Designing a minibinder against methylmalonyl-CoA epimerase

An exposed strand edge poses a double chemical problem: a binder must replace the water bonded to its backbone while also accommodating the side chains around it. At this site on methylmalonyl-CoA epimerase from Chloroflexota, those side chains mixed hydrocarbon with charge, and a neighbouring helix offered more of both. All structures and binding effects described here were computed, not measured.

Target sequence: MLSKRRERVRIKRVDHIGIVVKNIYEALSLYDKLFEFVTLVRIDILYEQGVKVAIIPIGELEVELLEPVDPETGVAKFLEKRGEGLHHIAFEVDDANEGLKSVGEKGAKLIDRESWQGLRGRTGFIHPASTKGVLIELIQRA

Starting binder sequence: SNKELFKLVIEEVKENFEILKVLEKTPDKVIYLAKNKNGKDFIVTIIKGKERYQFTVYPKRLR

Computed backbone of the complex, before any changes:
Amino acid sequence: MLSKRRERVRIKRVDHIGIVVKNIYEALSLYDKLFEFVTLVRIDILYEQGVKVAIIPIGELEVELLEPVDPETGVAKFLEKRGEGLHHIAFEVDDANEGLKSVGEKGAKLIDRESWQGLRGRTGFIHPASTKGVLIELIQRA
Amino acid sequence: SNKELFKLVIEEVKENFEILKVLEKTPDKVIYLAKNKNGKDFIVTIIKGKERYQFTVYPKRLR
Repeated sequence: MLSKRRERVRIKRVDHIGIVVKNIYEALSLYDKLFEFVTLVRIDILYEQGVKVAIIPIGELEVELLEPVDPETGVAKFLEKRGEGLHHIAFEVDDANEGLKSVGEKGAKLIDRESWQGLRGRTGFIHPASTKGVLIELIQRA
Repeated sequence: SNKELFKLVIEEVKENFEILKVLEKTPDKVIYLAKNKNGKDFIVTIIKGKERYQFTVYPKRLR
């Protein structure tokens, strides 16, 4: 019987870190005050997903600021319960759907059983109960 | 509607940046020279999209 090692999810890199904030412009202004802010910032308003997102490329990694605009979103519930702060870490993988399936078969609880189309490509989340309390996103870049 | 979303993004930019100059304006795109609340100049580009609105903020180097 072949080892299951070949079926473990290969993580290519940390793709981005998501941070929940009350207001993306206040957070950007704060970071601009504290740090030399010389990079391009992309701001996406995702009304259907109930969030505003500010993307700050820093080296090869993106910092993602998430402001909830719909109180029923998971981002809004996170903000209400835990305040502003680190929300998730995203790992780039070759195939998000197969990655979710693989970790689920190994006993991890999933928020998303199947990948879906996110801002950067196919994506899905592993429940933090299985990952030492860290909300982990698996993302397949488009 | 896409026109209402475009208007909302423009108003949001104006609430958070001081517009210094309109560098470009078309039905689907606006480019501003703008100053943030810390007094730094940026190029702000707003592009009308189908499902969402995107804009970029770009530090302008001072001369």

In the 63-residue starting binder, Tyr53, Phe55 and Val57 formed backbone hydrogen bonds with target Ile45, Ile43 and Val41, respectively. The binder's first helix lay against target Tyr25, Ile45 and Tyr47, while binder Asn36, Asn38 and Lys40 gathered around target Asp32. This was the initial working design. Each mutation below was made in the binder and judged against the working design of the time.

Design 1. Together, p.Glu12Tyr and p.Thr56Tyr reduced predicted binding. Glu12, in the first helix, had touched target Tyr25 and formed a salt bridge with target Lys52, while Thr56, in the fourth strand, had rested against target Leu40. The variant could not be placed reliably, so either the lost charge or the added bulk might have been responsible.

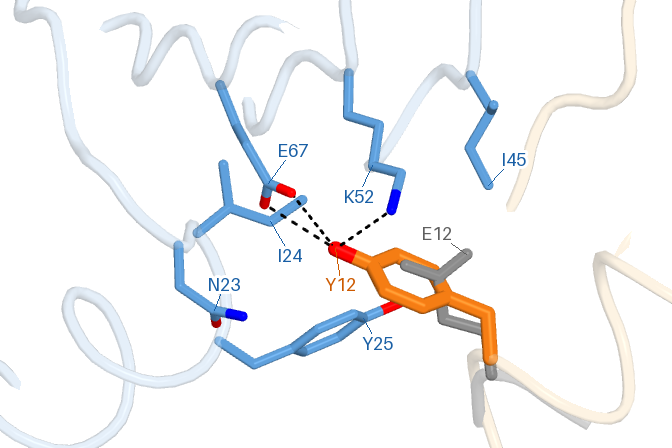
The p.Glu12Tyr site near target Tyr25, Ile45, Lys52 and Glu67, with the old side chain gray, the new one orange and target residues blue. These views use one predicted model apiece and draw its polar contacts as dashes; the text counts only contacts that most of the models share.

Design 2. With p.Glu12Leu and p.Arg52Ala, predicted binding was greatly reduced. Binder Arg52, in a loop, had paired with target Asp44 and touched target Leu46. Neither replacement could form a salt bridge, a plausible cost, although the variant's position was too uncertain to reveal new contacts.

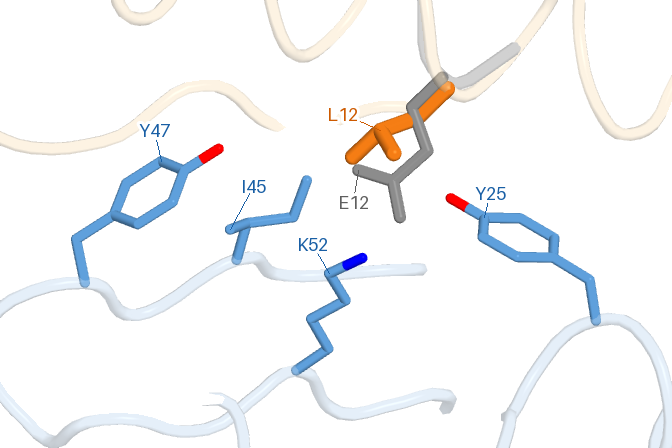
The p.Glu12Leu variant laid onto the earlier pose, with target Tyr25, Ile45, Tyr47 and Lys52.

Design 3. The combination of p.Phe17Gln, p.Asn38Glu and p.Val57Met reduced predicted binding. Among the binder's loop residues, Phe17 had contacted target Tyr25, and Asn38 had hydrogen-bonded to target Asp32 and the backbone of Ser29. A glutamate there might have repelled Asp32, but no dependable pose emerged, and the lost ring or the longer side chain at strand position 57 could also have mattered.

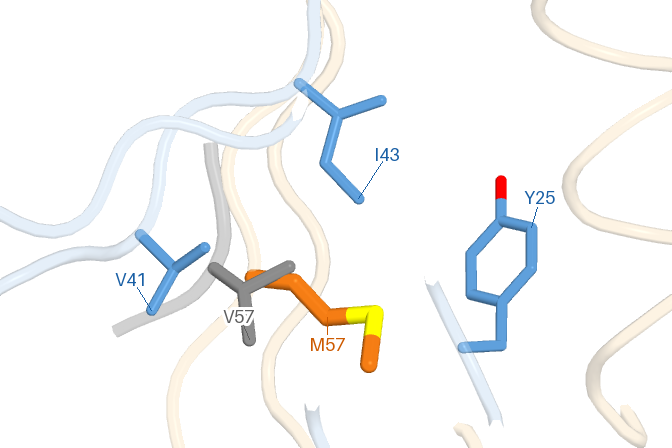
The p.Val57Met site with target Tyr25, Val41 and Ile43.

Design 4. On its own, p.Val57Ile left predicted binding essentially unchanged. The backbone hydrogen bond to target Val41 persisted. Both side chains are β-branched and suit a strand, and the extra carbon gained no contact. Val57 was retained.

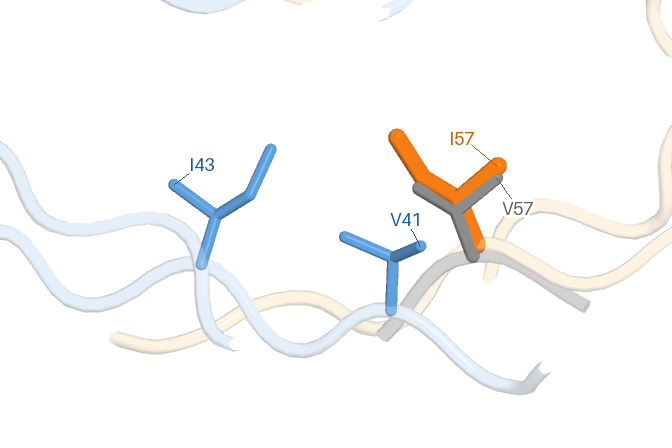
The p.Val57Ile site beside target Val41 and Ile43.

Design 5. After p.Gln54Arg and p.Tyr58Ile, both in the fourth strand, predicted binding was about the same. Gln54 had touched target Asp44; arginine added a salt bridge to it but also approached the positive target Arg42, so attraction and repulsion may have cancelled. Ile58 preserved the tyrosine's contact with target Leu40. Neither mutation was kept.

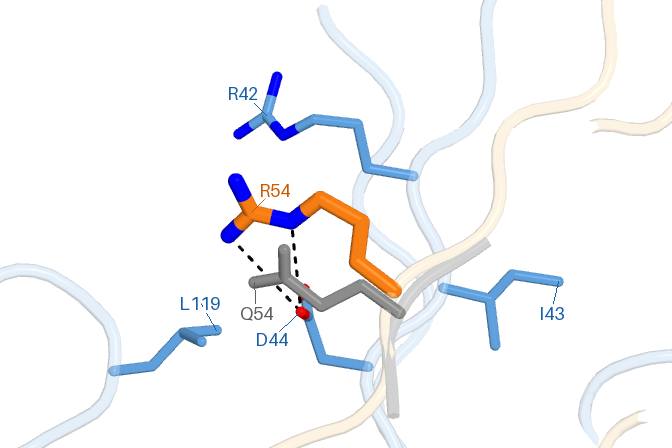
The p.Gln54Arg site with target Arg42, Ile43, Asp44 and Leu119.

Design 6. Combining p.Asn16Asp, p.Glu51Gln and p.Tyr58Arg reduced predicted binding. Asn16, in the helix, had lain against target Tyr25, and Glu51, in a loop, had only grazed target Glu48. The mutations put charges at the positions that had met target Tyr25 and Leu40, where shedding water could be costly, but the new arrangement was unresolved.

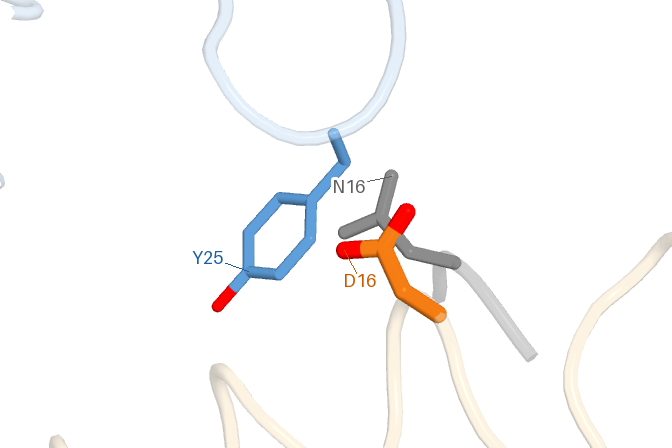
The p.Asn16Asp site beside target Tyr25.

Design 7. For p.Asn16Lys, p.Glu51Met and p.Tyr58Glu, predicted binding was also reduced, again without a trustworthy pose. The charges at binder positions 16 and 58 were the reverse of those in design 6. This hinted that uncharged residues suited the contacts with target Tyr25 and Leu40, although position 51 had changed both times too.

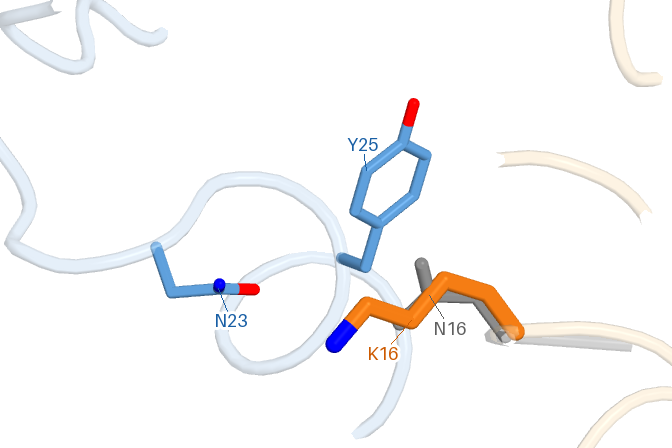
The p.Asn16Lys site with target Asn23 and Tyr25.

Design 8. The single mutation p.Tyr53Gly greatly improved predicted binding. Glycine kept this loop position's backbone hydrogen bond to target Ile45. Binder Arg52 gained contact with target Leu119 and binder Tyr58 with target Thr39, while binder Asn36 and Asn38 lost their hydrogen bonds to target Asp32. These exchanges did not readily explain so large a gain; glycine may have relieved crowding or strain at the entrance to the strand. This became the working design.

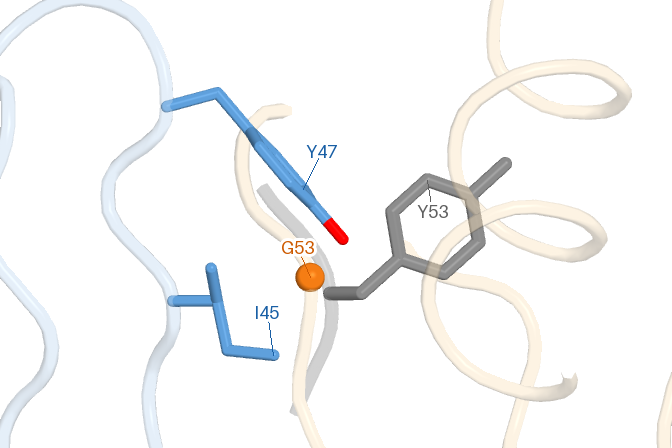
The p.Tyr53Gly site with target Ile45 and Tyr47.

Design 9. With p.Leu8Lys, p.Arg52Pro and p.Arg61Leu added, predicted binding was greatly improved, and the binder shifted on the target. In the helix, Lys8 only brushed target Tyr47, which leucine had pressed against. Pro52 gave up arginine's contacts with target Asp44, Leu46 and Leu119 and merely skimmed Glu48. At the strand's far end, Leu61 settled against target Thr39, where Arg61 had had no stable partner.

Binder Asn36 and Asn38 regained their bonds to target Asp32, and binder Val9 met target Ile45, while binder Glu12 lost contacts with target Tyr25 and Ile45. The new alignment may have mattered more than any one side chain. All three mutations entered the working design.

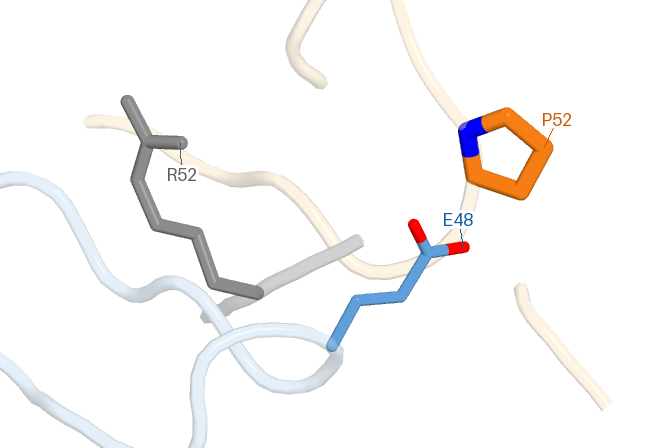
The p.Arg52Pro site near target Glu48, with the old binder laid onto the new pose.

Design 10. Introducing p.Phe55Val greatly reduced predicted binding. In the shifted pose, binder Phe55 had formed a backbone hydrogen bond with target Ile45 and leaned on target Tyr47. Valine kept the bond but lost the Tyr47 contact, suggesting that this strand position needed a side chain large enough to reach the target's ring.

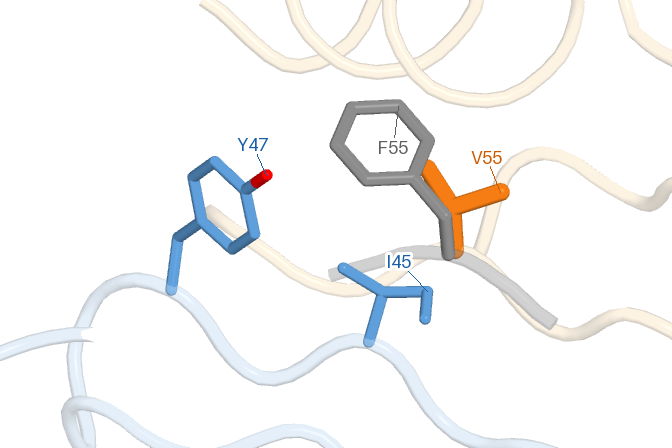
The p.Phe55Val site with target Ile45 and Tyr47.

Design 11. Under p.Lys60Ile, predicted binding was little changed. Lysine had scarcely reached target Thr39, whereas isoleucine lay against target Leu40, and binder Val9 gained contact with target Tyr47. The added nonpolar contact apparently counted for little, and the mutation was not kept.

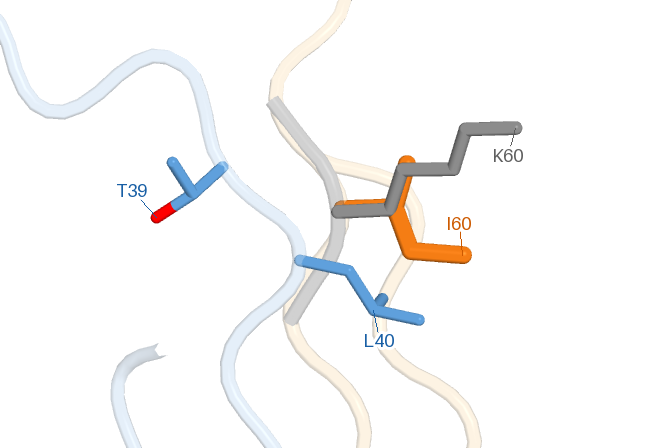
The p.Lys60Ile site with target Thr39 and Leu40.

Design 12. The mutation p.Pro52Glu made no appreciable difference to predicted binding. Both residues only grazed target Glu48, so in this pose the loop position seemed to need neither proline's rigidity nor a particular charge. Pro52 stayed.

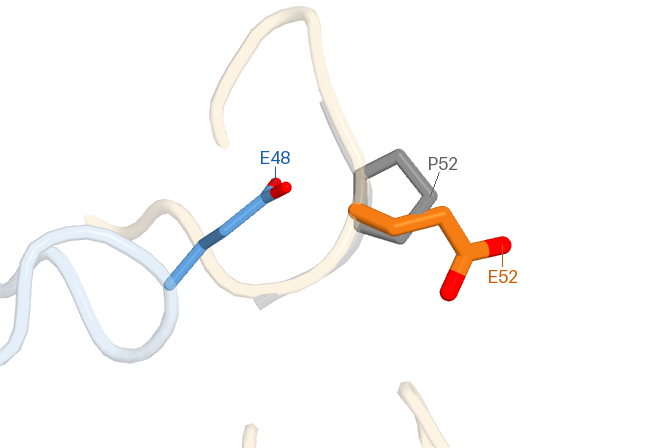
The p.Pro52Glu site near target Glu48.

Design 13. Pairing p.Asn16Trp with p.Leu61Asn greatly reduced predicted binding. Tryptophan reached beyond target Tyr25 to Leu28 and Ile43, but Asn61 lost contact with target Thr39. Binder Phe17 also parted from target Tyr25, binder Lys40 from the backbone of target Asp32, and binder Pro59 from target Val41. The large ring may have displaced its neighbours, or the strand's end may have loosened without leucine.

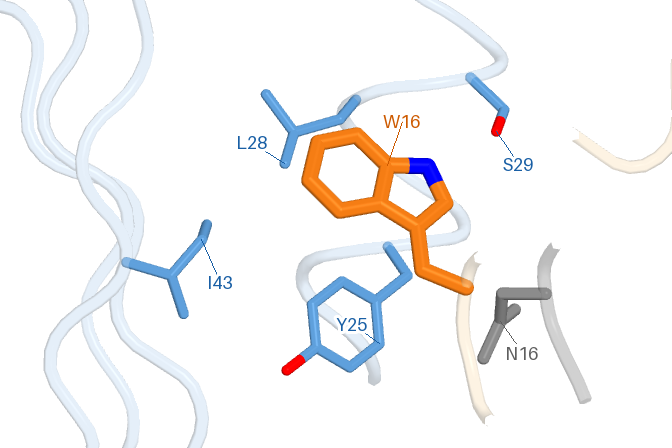
The p.Asn16Trp site with target Tyr25, Leu28, Ser29 and Ile43.

Design 14. When p.Glu12Met accompanied p.Leu61Glu, predicted binding was again greatly reduced. Methionine touched target Lys52 but could not form the salt bridge. Glu61 hardly met target Thr39, and binder Asn38 lost contact with target Lys33. The result fitted the earlier losses involving positions 12 and 61, without separating their contributions.

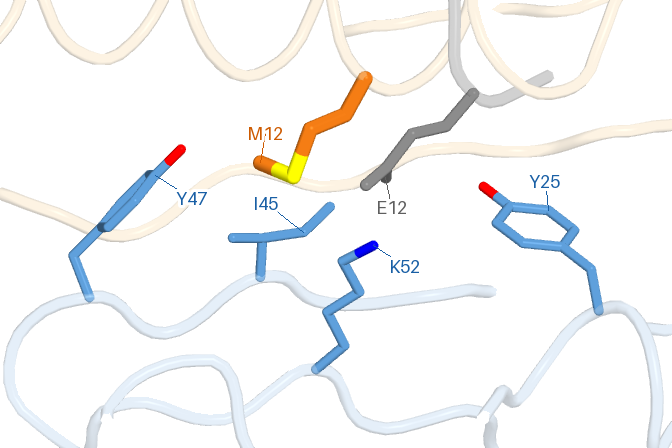
The p.Glu12Met site with target Tyr25, Ile45, Tyr47 and Lys52.

Design 15. The adjacent mutations p.Pro59Leu and p.Lys60Glu improved predicted binding. Leu59 kept proline's contacts with target Val41 and Ile43 and added a backbone hydrogen bond to Val41, plausibly because leucine has the amide hydrogen that proline lacks. Glu60 exchanged lysine's faint contact with target Thr39 for one with Leu40. Since reaching Leu40 had not helped in design 11, the extended strand pairing was the likelier cause, though it was not tested alone. Both mutations joined the working design.

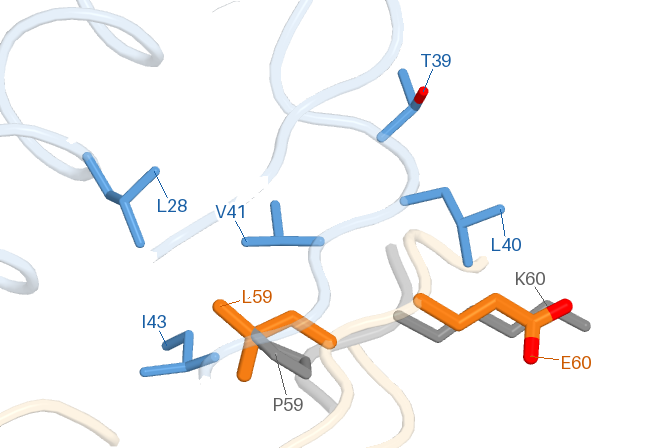
The p.Pro59Leu and p.Lys60Glu sites with target Leu28, Thr39, Leu40, Val41 and Ile43.

Design 16. With p.Tyr58Phe, predicted binding was effectively unchanged. Binder Tyr58 had by now come to lie against target Arg42 and hydrogen-bond to it. Phenylalanine kept the contact without the bond, implying that the hydroxyl contributed little. Tyr58 was retained.

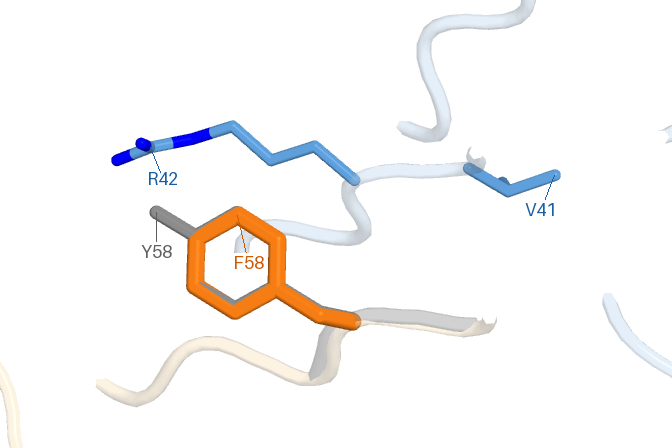
The p.Tyr58Phe site with target Val41 and Arg42.

The best binder overall was design 15, carrying p.Leu8Lys, p.Arg52Pro, p.Tyr53Gly, p.Pro59Leu, p.Lys60Glu and p.Arg61Leu. Its interface was modelled with confidence, and its predicted binding was greatly improved over the start.

Final binder sequence: SNKELFKKVIEEVKENFEILKVLEKTPDKVIYLAKNKNGKDFIVTIIKGKEPGQFTVYLELLR

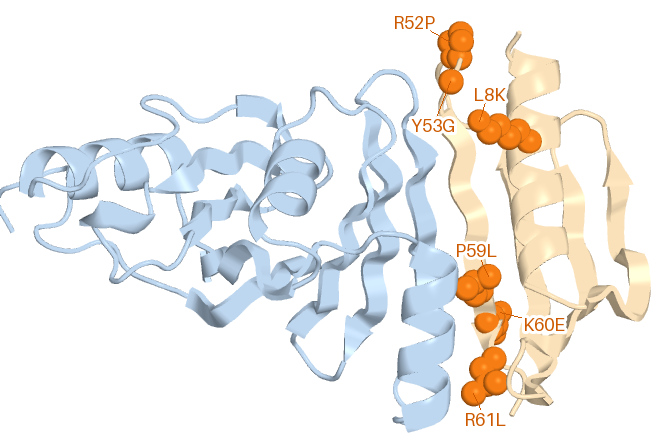
The final complex, with the target pale blue, the binder pale orange and side chains that differ from the start shown as orange spheres.

The predictions favored a long pairing along the target's strand edge, shifted by two residues from the starting register. Binder positions 53, 55, 57, 59 and 61 formed backbone hydrogen bonds with target Tyr47, Ile45, Ile43, Val41 and Thr39, respectively. The clearest preferences were glycine over tyrosine at 53 and phenylalanine over valine at 55. Leucine at 59 and 61 was supported only by combined mutations, and a β-branched residue suited 57 in the starting pose.

Beside the strand, the favored design kept binder Leu5 and Val9 against target Tyr47 and Ile45, Asn16 and Phe17 against target Tyr25, and Glu12 paired with target Lys52. Binder Asn36, Asn38 and Lys40 supplied hydrogen bond donors and positive charge to target Asp32. Binder positions 52, 58 and 60 tolerated some variation in the shifted pose. The predictions argued against shrinking Phe55 and, less conclusively, against removing the charge at 12, placing charge or bulk at 16, putting an acid at 38, leaving proline at 59, or making 61 polar.